# Varying an antibody Fv against a polyhydroxyalkanoic acid system protein

The target is a polyhydroxyalkanoic acid system protein from Burkholderiales.

Target sequence: MTDIRITRSHGLPPEQARSAAQKMADRMVSEFDMKTQWNGDVLAFERSGVSGTLALRENEAQVEVKLDFLFKAFASTLEEKIARNMDKAFGIPA

Starting binder, numbered sequentially along each of its VH and VL chains: VH: EVQLVQSGAEVKKPGSSVKVSCKASGGNMKHVLISWVRQAPGQGLEWMGVINVNDGDANYAQKFQGRVTITADESTSTAYMELSSLRSEDTAVYYCARIELLLEQLSFVYYWGQGTLVTVSS VL: NFMLTQPHSVSESPGKTVTISCTRSSGSITLNYVQWYQQRPGSAPTTVIYDNSKRPSGVPDRFSGSIDSSSNSASLTISGLKTEDEADYYCQSYDSSVDRMVFGGGTKLTVL

Predicted structure:
Amino acid sequence: MTDIRITRSHGLPPEQARSAAQKMADRMVSEFDMKTQWNGDVLAFERSGVSGTLALRENEAQVEVKLDFLFKAFASTLEEKIARNMDKAFGIPA
Amino acid sequence: EVQLVQSGAEVKKPGSSVKVSCKASGGNMKHVLISWVRQAPGQGLEWMGVINVNDGDANYAQKFQGRVTITADESTSTAYMELSSLRSEDTAVYYCARIELLLEQLSFVYYWGQGTLVTVSS
Amino acid sequence: NFMLTQPHSVSESPGKTVTISCTRSSGSITLNYVQWYQQRPGSAPTTVIYDNSKRPSGVPDRFSGSIDSSSNSASLTISGLKTEDEADYYCQSYDSSVDRMVFGGGTKLTVL
């Protein structure tokens, strides 16, 4: 079951959308100690207790996150942090 | 700061039940996670289960499934562990441990209660 | 489901360095963060390491933690060993596949 789901529209060309996703991935690594891996247009990320994906589509990006039992208490805080990182990486105004 | 206060020691007969309480205070009271861990004399730490005091959602170790019930009273920030059908091998110190959320790190730090000795003897 | 295995006991002299191992039986040690607890005789456990290598406030920097993916283990290292370090030490990790906490069997540290 998905604990967090965030969707954002973007007007970026494919290479720029990929670069934005990579920038978000780099922030997630440094900020949350996550590991990341690309599989096509899907960026997988995980750390202890947290796993998810960022899927790139033509005009949108979608993040889905699954949390283990202990991390569900973080759901609102983590959603806010991920959304903020996503908005920064894709150049979306607050 | 973070404090946990457990109920006092108990002496029980085989076949009965015991209910140990753990009152939490300090730290982030919006997220009170309490784990129950026991330790038989001369033995190691044995996890029993965990509860989110704020919503009552609990998870149990398979060994204790069916004999242990972990509950909470959010209004008093108190968790309870009830162990039924007591046997002599249930003689142990029962600890509660608060799992404190470190939001900036997405991390947990454990703070332990003082322990409650439960002695099961005929 | 995985188990964490620790040596039953270790001993070392004051001022020296000791390392206590914690080996994971299945799945990578890197999948779930490792905590270390100290339990002095007659006392409740206290956290000395969380998230593999981090120290809570008040824990001296002579306590350190690490993980090693090649041996699939975590280690607690205590340098400048003091007699008050004589205690039982437990590693602990969370098995996220079944949402359960897993404790190692514990290691008795004797300071001779």

All structures and changes in binding described here come from computation, not measurement.

## Design 1: VH Ala58→Gly

The edit VH Ala58→Gly is predicted to be about neutral for binding. Alanine and glycine alike only graze target Phe69 from this CDR-H2 position, so the methyl group probably contributes little. The starting binder remains the best design so far.

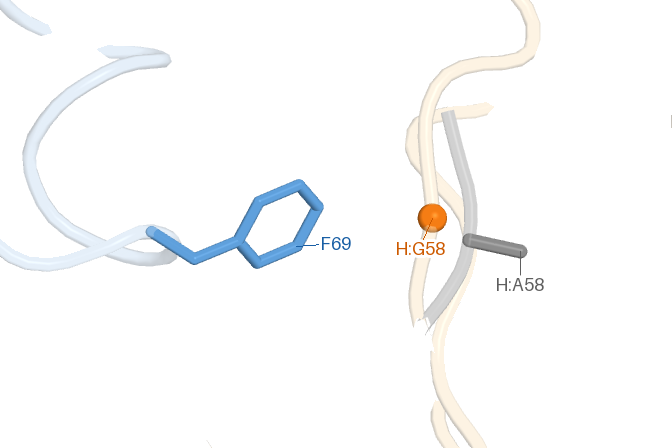
VH Ala58→Gly beside target Phe69, with the old side chain gray, the new one orange and target residues blue. These views use one predicted model apiece and draw its polar contacts as dashes; the text counts only contacts that most of the models share.

## Design 2: VH Leu106→Glu and VH Ser107→Val

The binder bearing VH Leu106→Glu and VH Ser107→Val is predicted to engage the target far less tightly than the best design so far. Beforehand, in CDR-H3, VH Leu106 rests against target Phe32 and Leu78 and makes a backbone hydrogen bond to target Arg47, while VH Ser107 only brushes target Phe74. The variant cannot be placed reliably, so its contacts are unknown. A charge among nonpolar side chains is a plausible cost, but neither edit is isolated. Both are dropped.

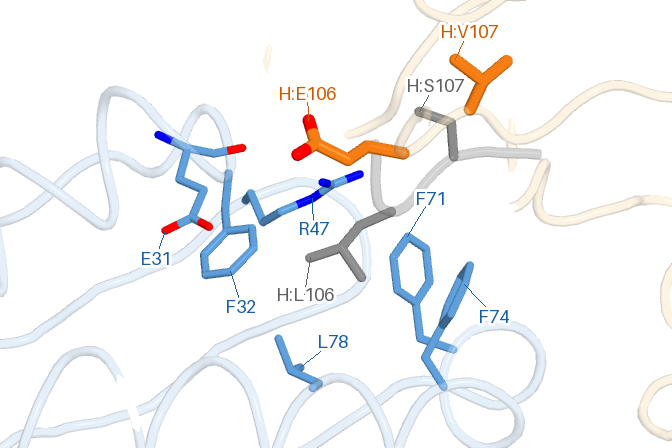
VH Leu106→Glu and VH Ser107→Val, laid onto the earlier pose, near target Phe32, Arg47, Phe74 and Leu78.

## Design 3: VH Leu101→Trp

With VH Leu101→Trp, the Fv is expected to bind more strongly than the best design so far. The CDR-H3 leucine lies against target Phe74, whereas tryptophan also reaches Thr77 and Leu78 on the target's helical surface. Elsewhere, VH Leu33 gains contact with target Phe74, and VL Asp99 with target Asp68. Wider coverage by the indole ring may explain the gain, and the edit is carried forward.

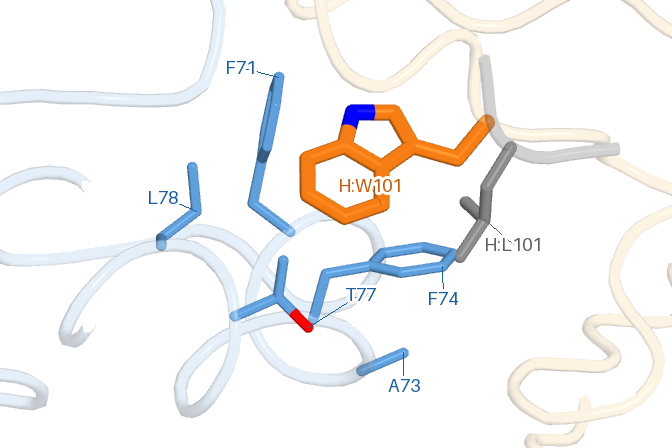
VH Leu101→Trp with target Phe74, Thr77 and Leu78.

## Design 4: VH Phe108→Arg and VL Tyr33→Met

Together, VH Phe108→Arg and VL Tyr33→Met amount to a predicted setback. VH Phe108 in CDR-H3 meets target Leu70, Phe71 and Phe74; arginine loses the last of these and brings charge to a hydrophobic patch. VL Tyr33 in CDR-L1 lies against target Arg47 and Ser48 and hydrogen-bonds to target Asp33 and Ser48. Methionine, which has neither ring nor hydroxyl, makes only glancing contact. Either edit could be responsible, and neither is kept.

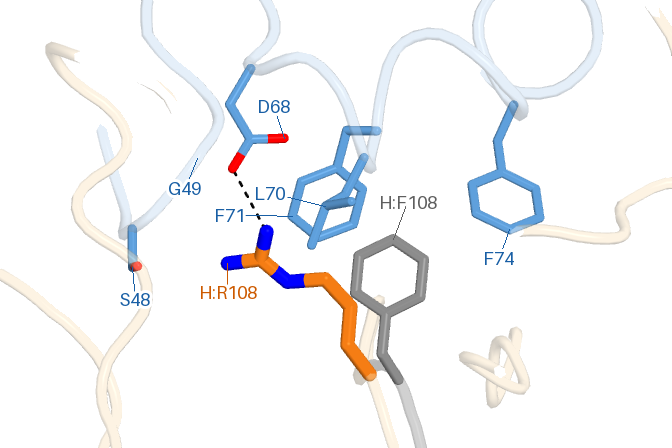
VH Phe108→Arg with target Leu70, Phe71 and Phe74.

## Design 5: VH Phe108→Asn and VL Thr30→Gln

The pair VH Phe108→Asn and VL Thr30→Gln is computed to be strongly destabilizing for binding. No trustworthy model of this complex emerges. Since VL Thr30 scarcely reaches target Lys35, suspicion falls on placing a small polar amide against target Leu70, Phe71 and Phe74, although the pairing leaves this unproven. Both edits are discarded.

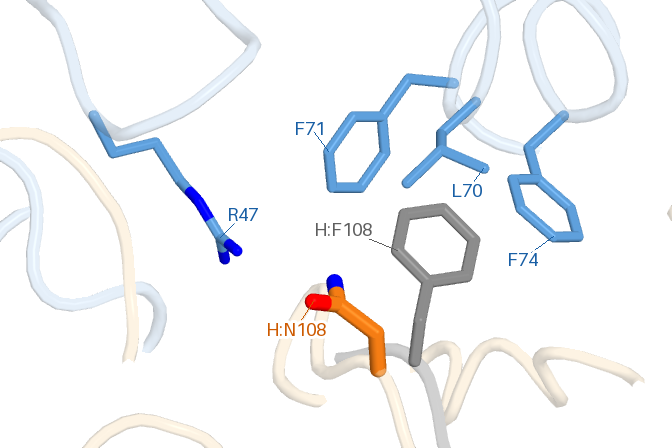
VH Phe108→Asn with target Arg47, Leu70, Phe71 and Phe74.

## Design 6: VH His31→Tyr and VH Trp101→Leu

The binder bearing VH His31→Tyr and VH Trp101→Leu is modelled as engaging the target less tightly than the best design so far. In CDR-H1, tyrosine lies against target Ala73 and Phe74 and hydrogen-bonds to target Thr77, but lacks histidine's bond to the backbone of target Ala73. VH Leu101 gives up target Thr77 and Leu78. Undoing Design 3 could by itself explain the decline, so the tyrosine's effect is uncertain. Neither edit is retained.

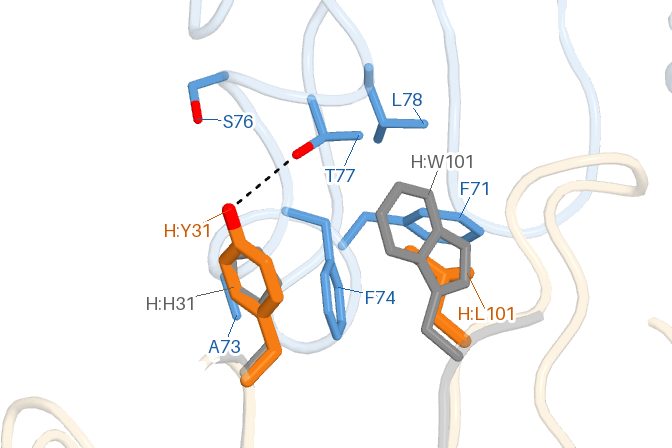
VH His31→Tyr and VH Trp101→Leu with target Ala73, Phe74, Thr77 and Leu78.

## Design 7: VH Leu106→Val

With VH Leu106→Val, predicted binding is far weaker than for the best design so far. Valine preserves contact with target Phe32 and Phe71 and the backbone hydrogen bond to target Arg47, but no longer nestles against that arginine. VL Asp99 also loses its packing with target Asp68. Both side chains are hydrophobic, so leucine's longer reach and different branching probably matter. Leucine stays.

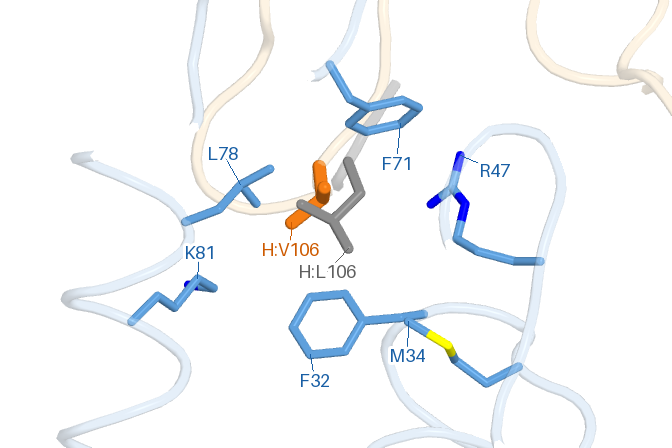
VH Leu106→Val with target Phe32, Arg47 and Phe71.

## Design 8: VH Leu106→Asp and VL Leu31→Ile

Combining VH Leu106→Asp with VL Leu31→Ile brings a large predicted setback. Aspartate still touches target Phe32 and forms a salt bridge with target Arg47, but loses the backbone hydrogen bond and the contact with target Phe71. Either residue at VL position 31 merely skims target Ser48. Among other shifts, VH Leu33 and VH Phe108 part from target Phe74, and VL Tyr33 loses its bond to target Asp33. The salt bridge seems a poor substitute for leucine's fit, though the VL edit may contribute. Both are dropped.

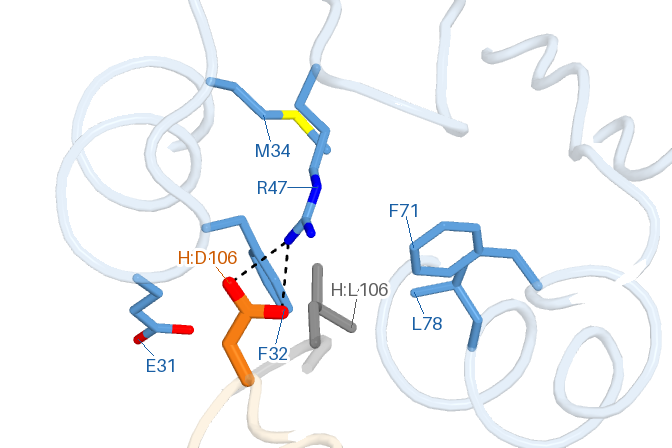
VH Leu106→Asp with target Phe32, Arg47 and Phe71.

## Design 9: VH Asp57→Gln and VL Asp99→Glu

For VH Asp57→Gln with VL Asp99→Glu, the computed verdict is a large destabilization of binding. VH position 57 in CDR-H2 contacts target Phe69 either way. In CDR-L3, glutamate keeps aspartate's hydrogen bond to the backbone of target Phe69 and stays near the like charge of target Asp68, but fits snugly against neither. VL Ser96 and VL Tyr33 lose hydrogen bonds to target Asp68 and Ser48, respectively. The longer side chains may disturb a closely spaced polar network, and neither is adopted.

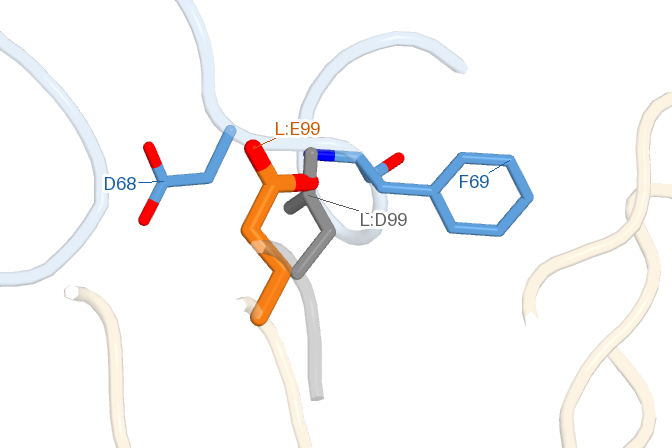
VL Asp99→Glu with target Asp68 and Phe69.

## Design 10: VH Trp101→Pro

The binder bearing VH Trp101→Pro is expected to engage the target about as tightly as the best design so far. Proline keeps target Phe74 and trades target Thr77 and Leu78 for Ala73. VH His31 loses its bond to the target backbone, and both it and VH Leu33 leave target Phe74. However, VH Leu103 and VH Leu106 now meet that ring, which may compensate. Tryptophan is retained.

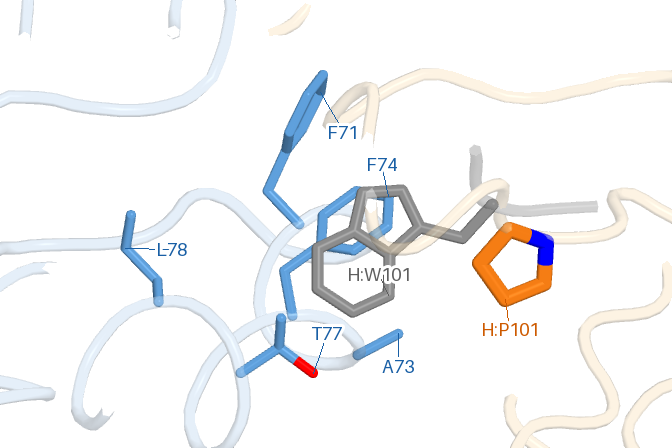
VH Trp101→Pro with target Ala73, Phe74, Thr77 and Leu78.

## Design 11: VH His31→Leu

With VH His31→Leu, the Fv is predicted to bind far more weakly than the best design so far. Leucine touches target Ala73, but its side chain cannot hydrogen-bond to the backbone there. Both this position and VH Phe108 also lose target Phe74. Design 10 tolerates losing the same hydrogen bond, so the penalty may reflect that loss combined with poorer coverage of the target's ring. Histidine stays.

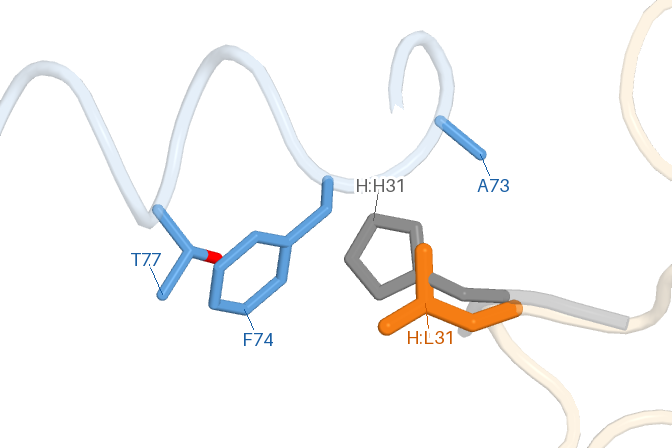
VH His31→Leu with target Ala73, Phe74 and Thr77.

## Design 12: VH Gln105→Thr and VH Phe108→Leu

Together, VH Gln105→Thr and VH Phe108→Leu give a predicted improvement. Where glutamine only grazes target Phe32 and Arg47, threonine makes a backbone hydrogen bond to the arginine. Leucine preserves phenylalanine's contacts with target Leu70, Phe71 and Phe74, so a ring appears unnecessary. VH His31 also gains a hydrogen bond to target Thr77, and VH Leu103 reaches target Lys81. CDR-H3 may be seated better, though neither edit can be credited alone. Both are carried forward.

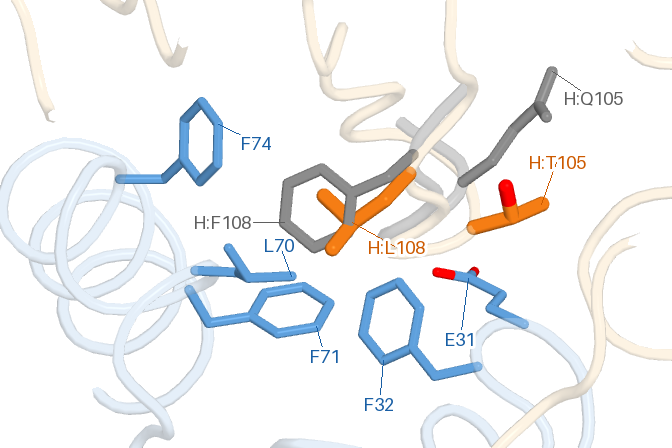
VH Gln105→Thr and VH Phe108→Leu with target Phe32, Leu70, Phe71 and Phe74.

## Design 13: VH Trp101→Leu

The edit VH Trp101→Leu is computed to be stabilizing for binding relative to the best design so far. Leucine keeps target Phe74 and exchanges target Thr77 and Leu78 for Phe71. Although VH Leu106 loses target Phe71, VH His31 settles against target Ala73 and Thr77, and VH Lys30 forms a salt bridge with target Glu80.

The preference seen in Design 3 is thus reversed once VH Thr105 and VH Leu108 are present. Perhaps the smaller side chain now lets CDR-H1 approach the target helix more closely. The edit is carried forward.

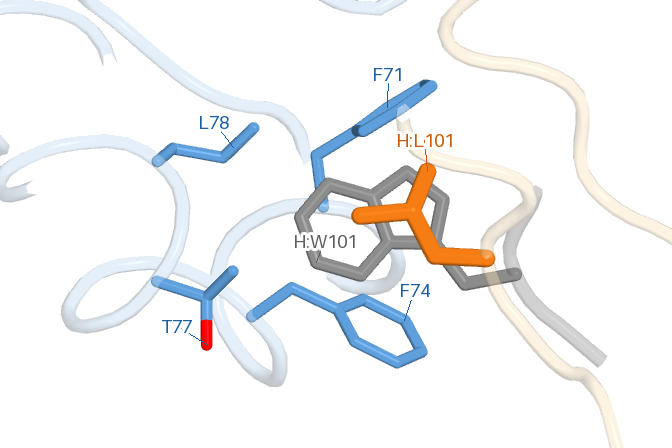
VH Trp101→Leu with target Phe71, Phe74, Thr77 and Leu78.

## Design 14: VH Val50→Gly and VL Asp99→Tyr

The binder bearing VH Val50→Gly and VL Asp99→Tyr is predicted to engage the target less tightly than the best design so far. The CDR-H2 valine supports target Phe69 and Leu70, whereas glycine makes no lasting contact. Tyrosine removes the like charge near target Asp68 and still touches target Phe69, but forfeits the hydrogen bond to its backbone. These losses apparently outweigh any relief from repulsion and the contacts gained elsewhere. Their shares cannot be separated, and both edits are dropped.

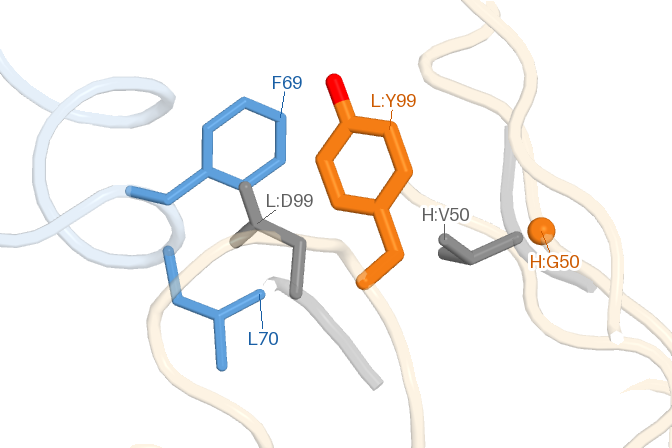
VH Val50→Gly and VL Asp99→Tyr near target Phe69 and Leu70, with the old binder laid onto the new pose.

## Design 15: VH Leu106→Tyr

With VH Leu106→Tyr, modelled binding is weaker than for the best design so far. Tyrosine keeps target Phe32 and the backbone hydrogen bond to target Arg47, but leans on target Leu78 instead of the arginine. The salt bridge between VH Lys30 and target Glu80 also disappears. As with valine, the shape seems to suit this site less well, and leucine stays.

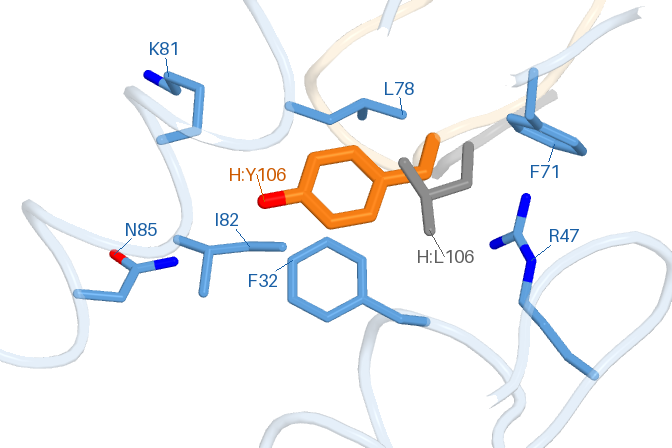
VH Leu106→Tyr with target Phe32, Arg47 and Leu78.

## The resulting binder

Design 13 is the best overall, with far better predicted binding than the start. Its net edits are VH Gln105→Thr and VH Phe108→Leu.

Final sequence: VH: EVQLVQSGAEVKKPGSSVKVSCKASGGNMKHVLISWVRQAPGQGLEWMGVINVNDGDANYAQKFQGRVTITADESTSTAYMELSSLRSEDTAVYYCARIELLLETLSLVYYWGQGTLVTVSS VL: NFMLTQPHSVSESPGKTVTISCTRSSGSITLNYVQWYQQRPGSAPTTVIYDNSKRPSGVPDRFSGSIDSSSNSASLTISGLKTEDEADYYCQSYDSSVDRMVFGGGTKLTVL

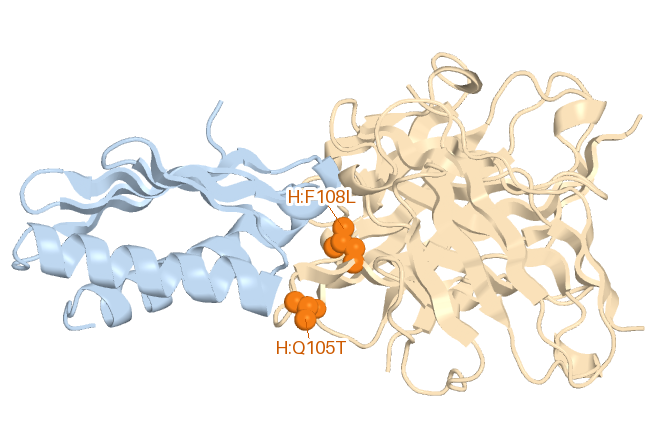
The whole final complex, with the target pale blue, the binder pale orange and side chains that differ from the start as orange spheres.

## What this target wants from a binder

The predictions favor nonpolar coverage of the target's helical residues Phe69, Leu70, Phe71 and Phe74, supplied largely by VH Leu33, VH Val50, VH Leu101 and VH Leu108. At VH position 108, leucine does well alongside VH Thr105, while paired edits that include arginine or asparagine fare worse. VH position 101 accepts several nonpolar shapes, and the preferred size depends on its neighbors. VH position 106, beside target Phe32 and Arg47, is stricter: leucine outranks valine, tyrosine and the designs carrying an acid there.

Around this core, the predictions favor well-placed polar groups. VH His31 bonds to target Ala73 and Thr77, VH Lys30 pairs with target Glu80, VL Tyr33 bonds to target Asp33, and VL Asp99 bonds to the backbone of target Phe69. The case for the VL residues rests on paired edits and is less certain.

The predictions argue against putting charge into the hydrophobic core, replacing VH His31 with leucine, or lengthening VH Asp57 and VL Asp99 together. Even a chemically conservative edit can be costly when it changes a side chain's reach.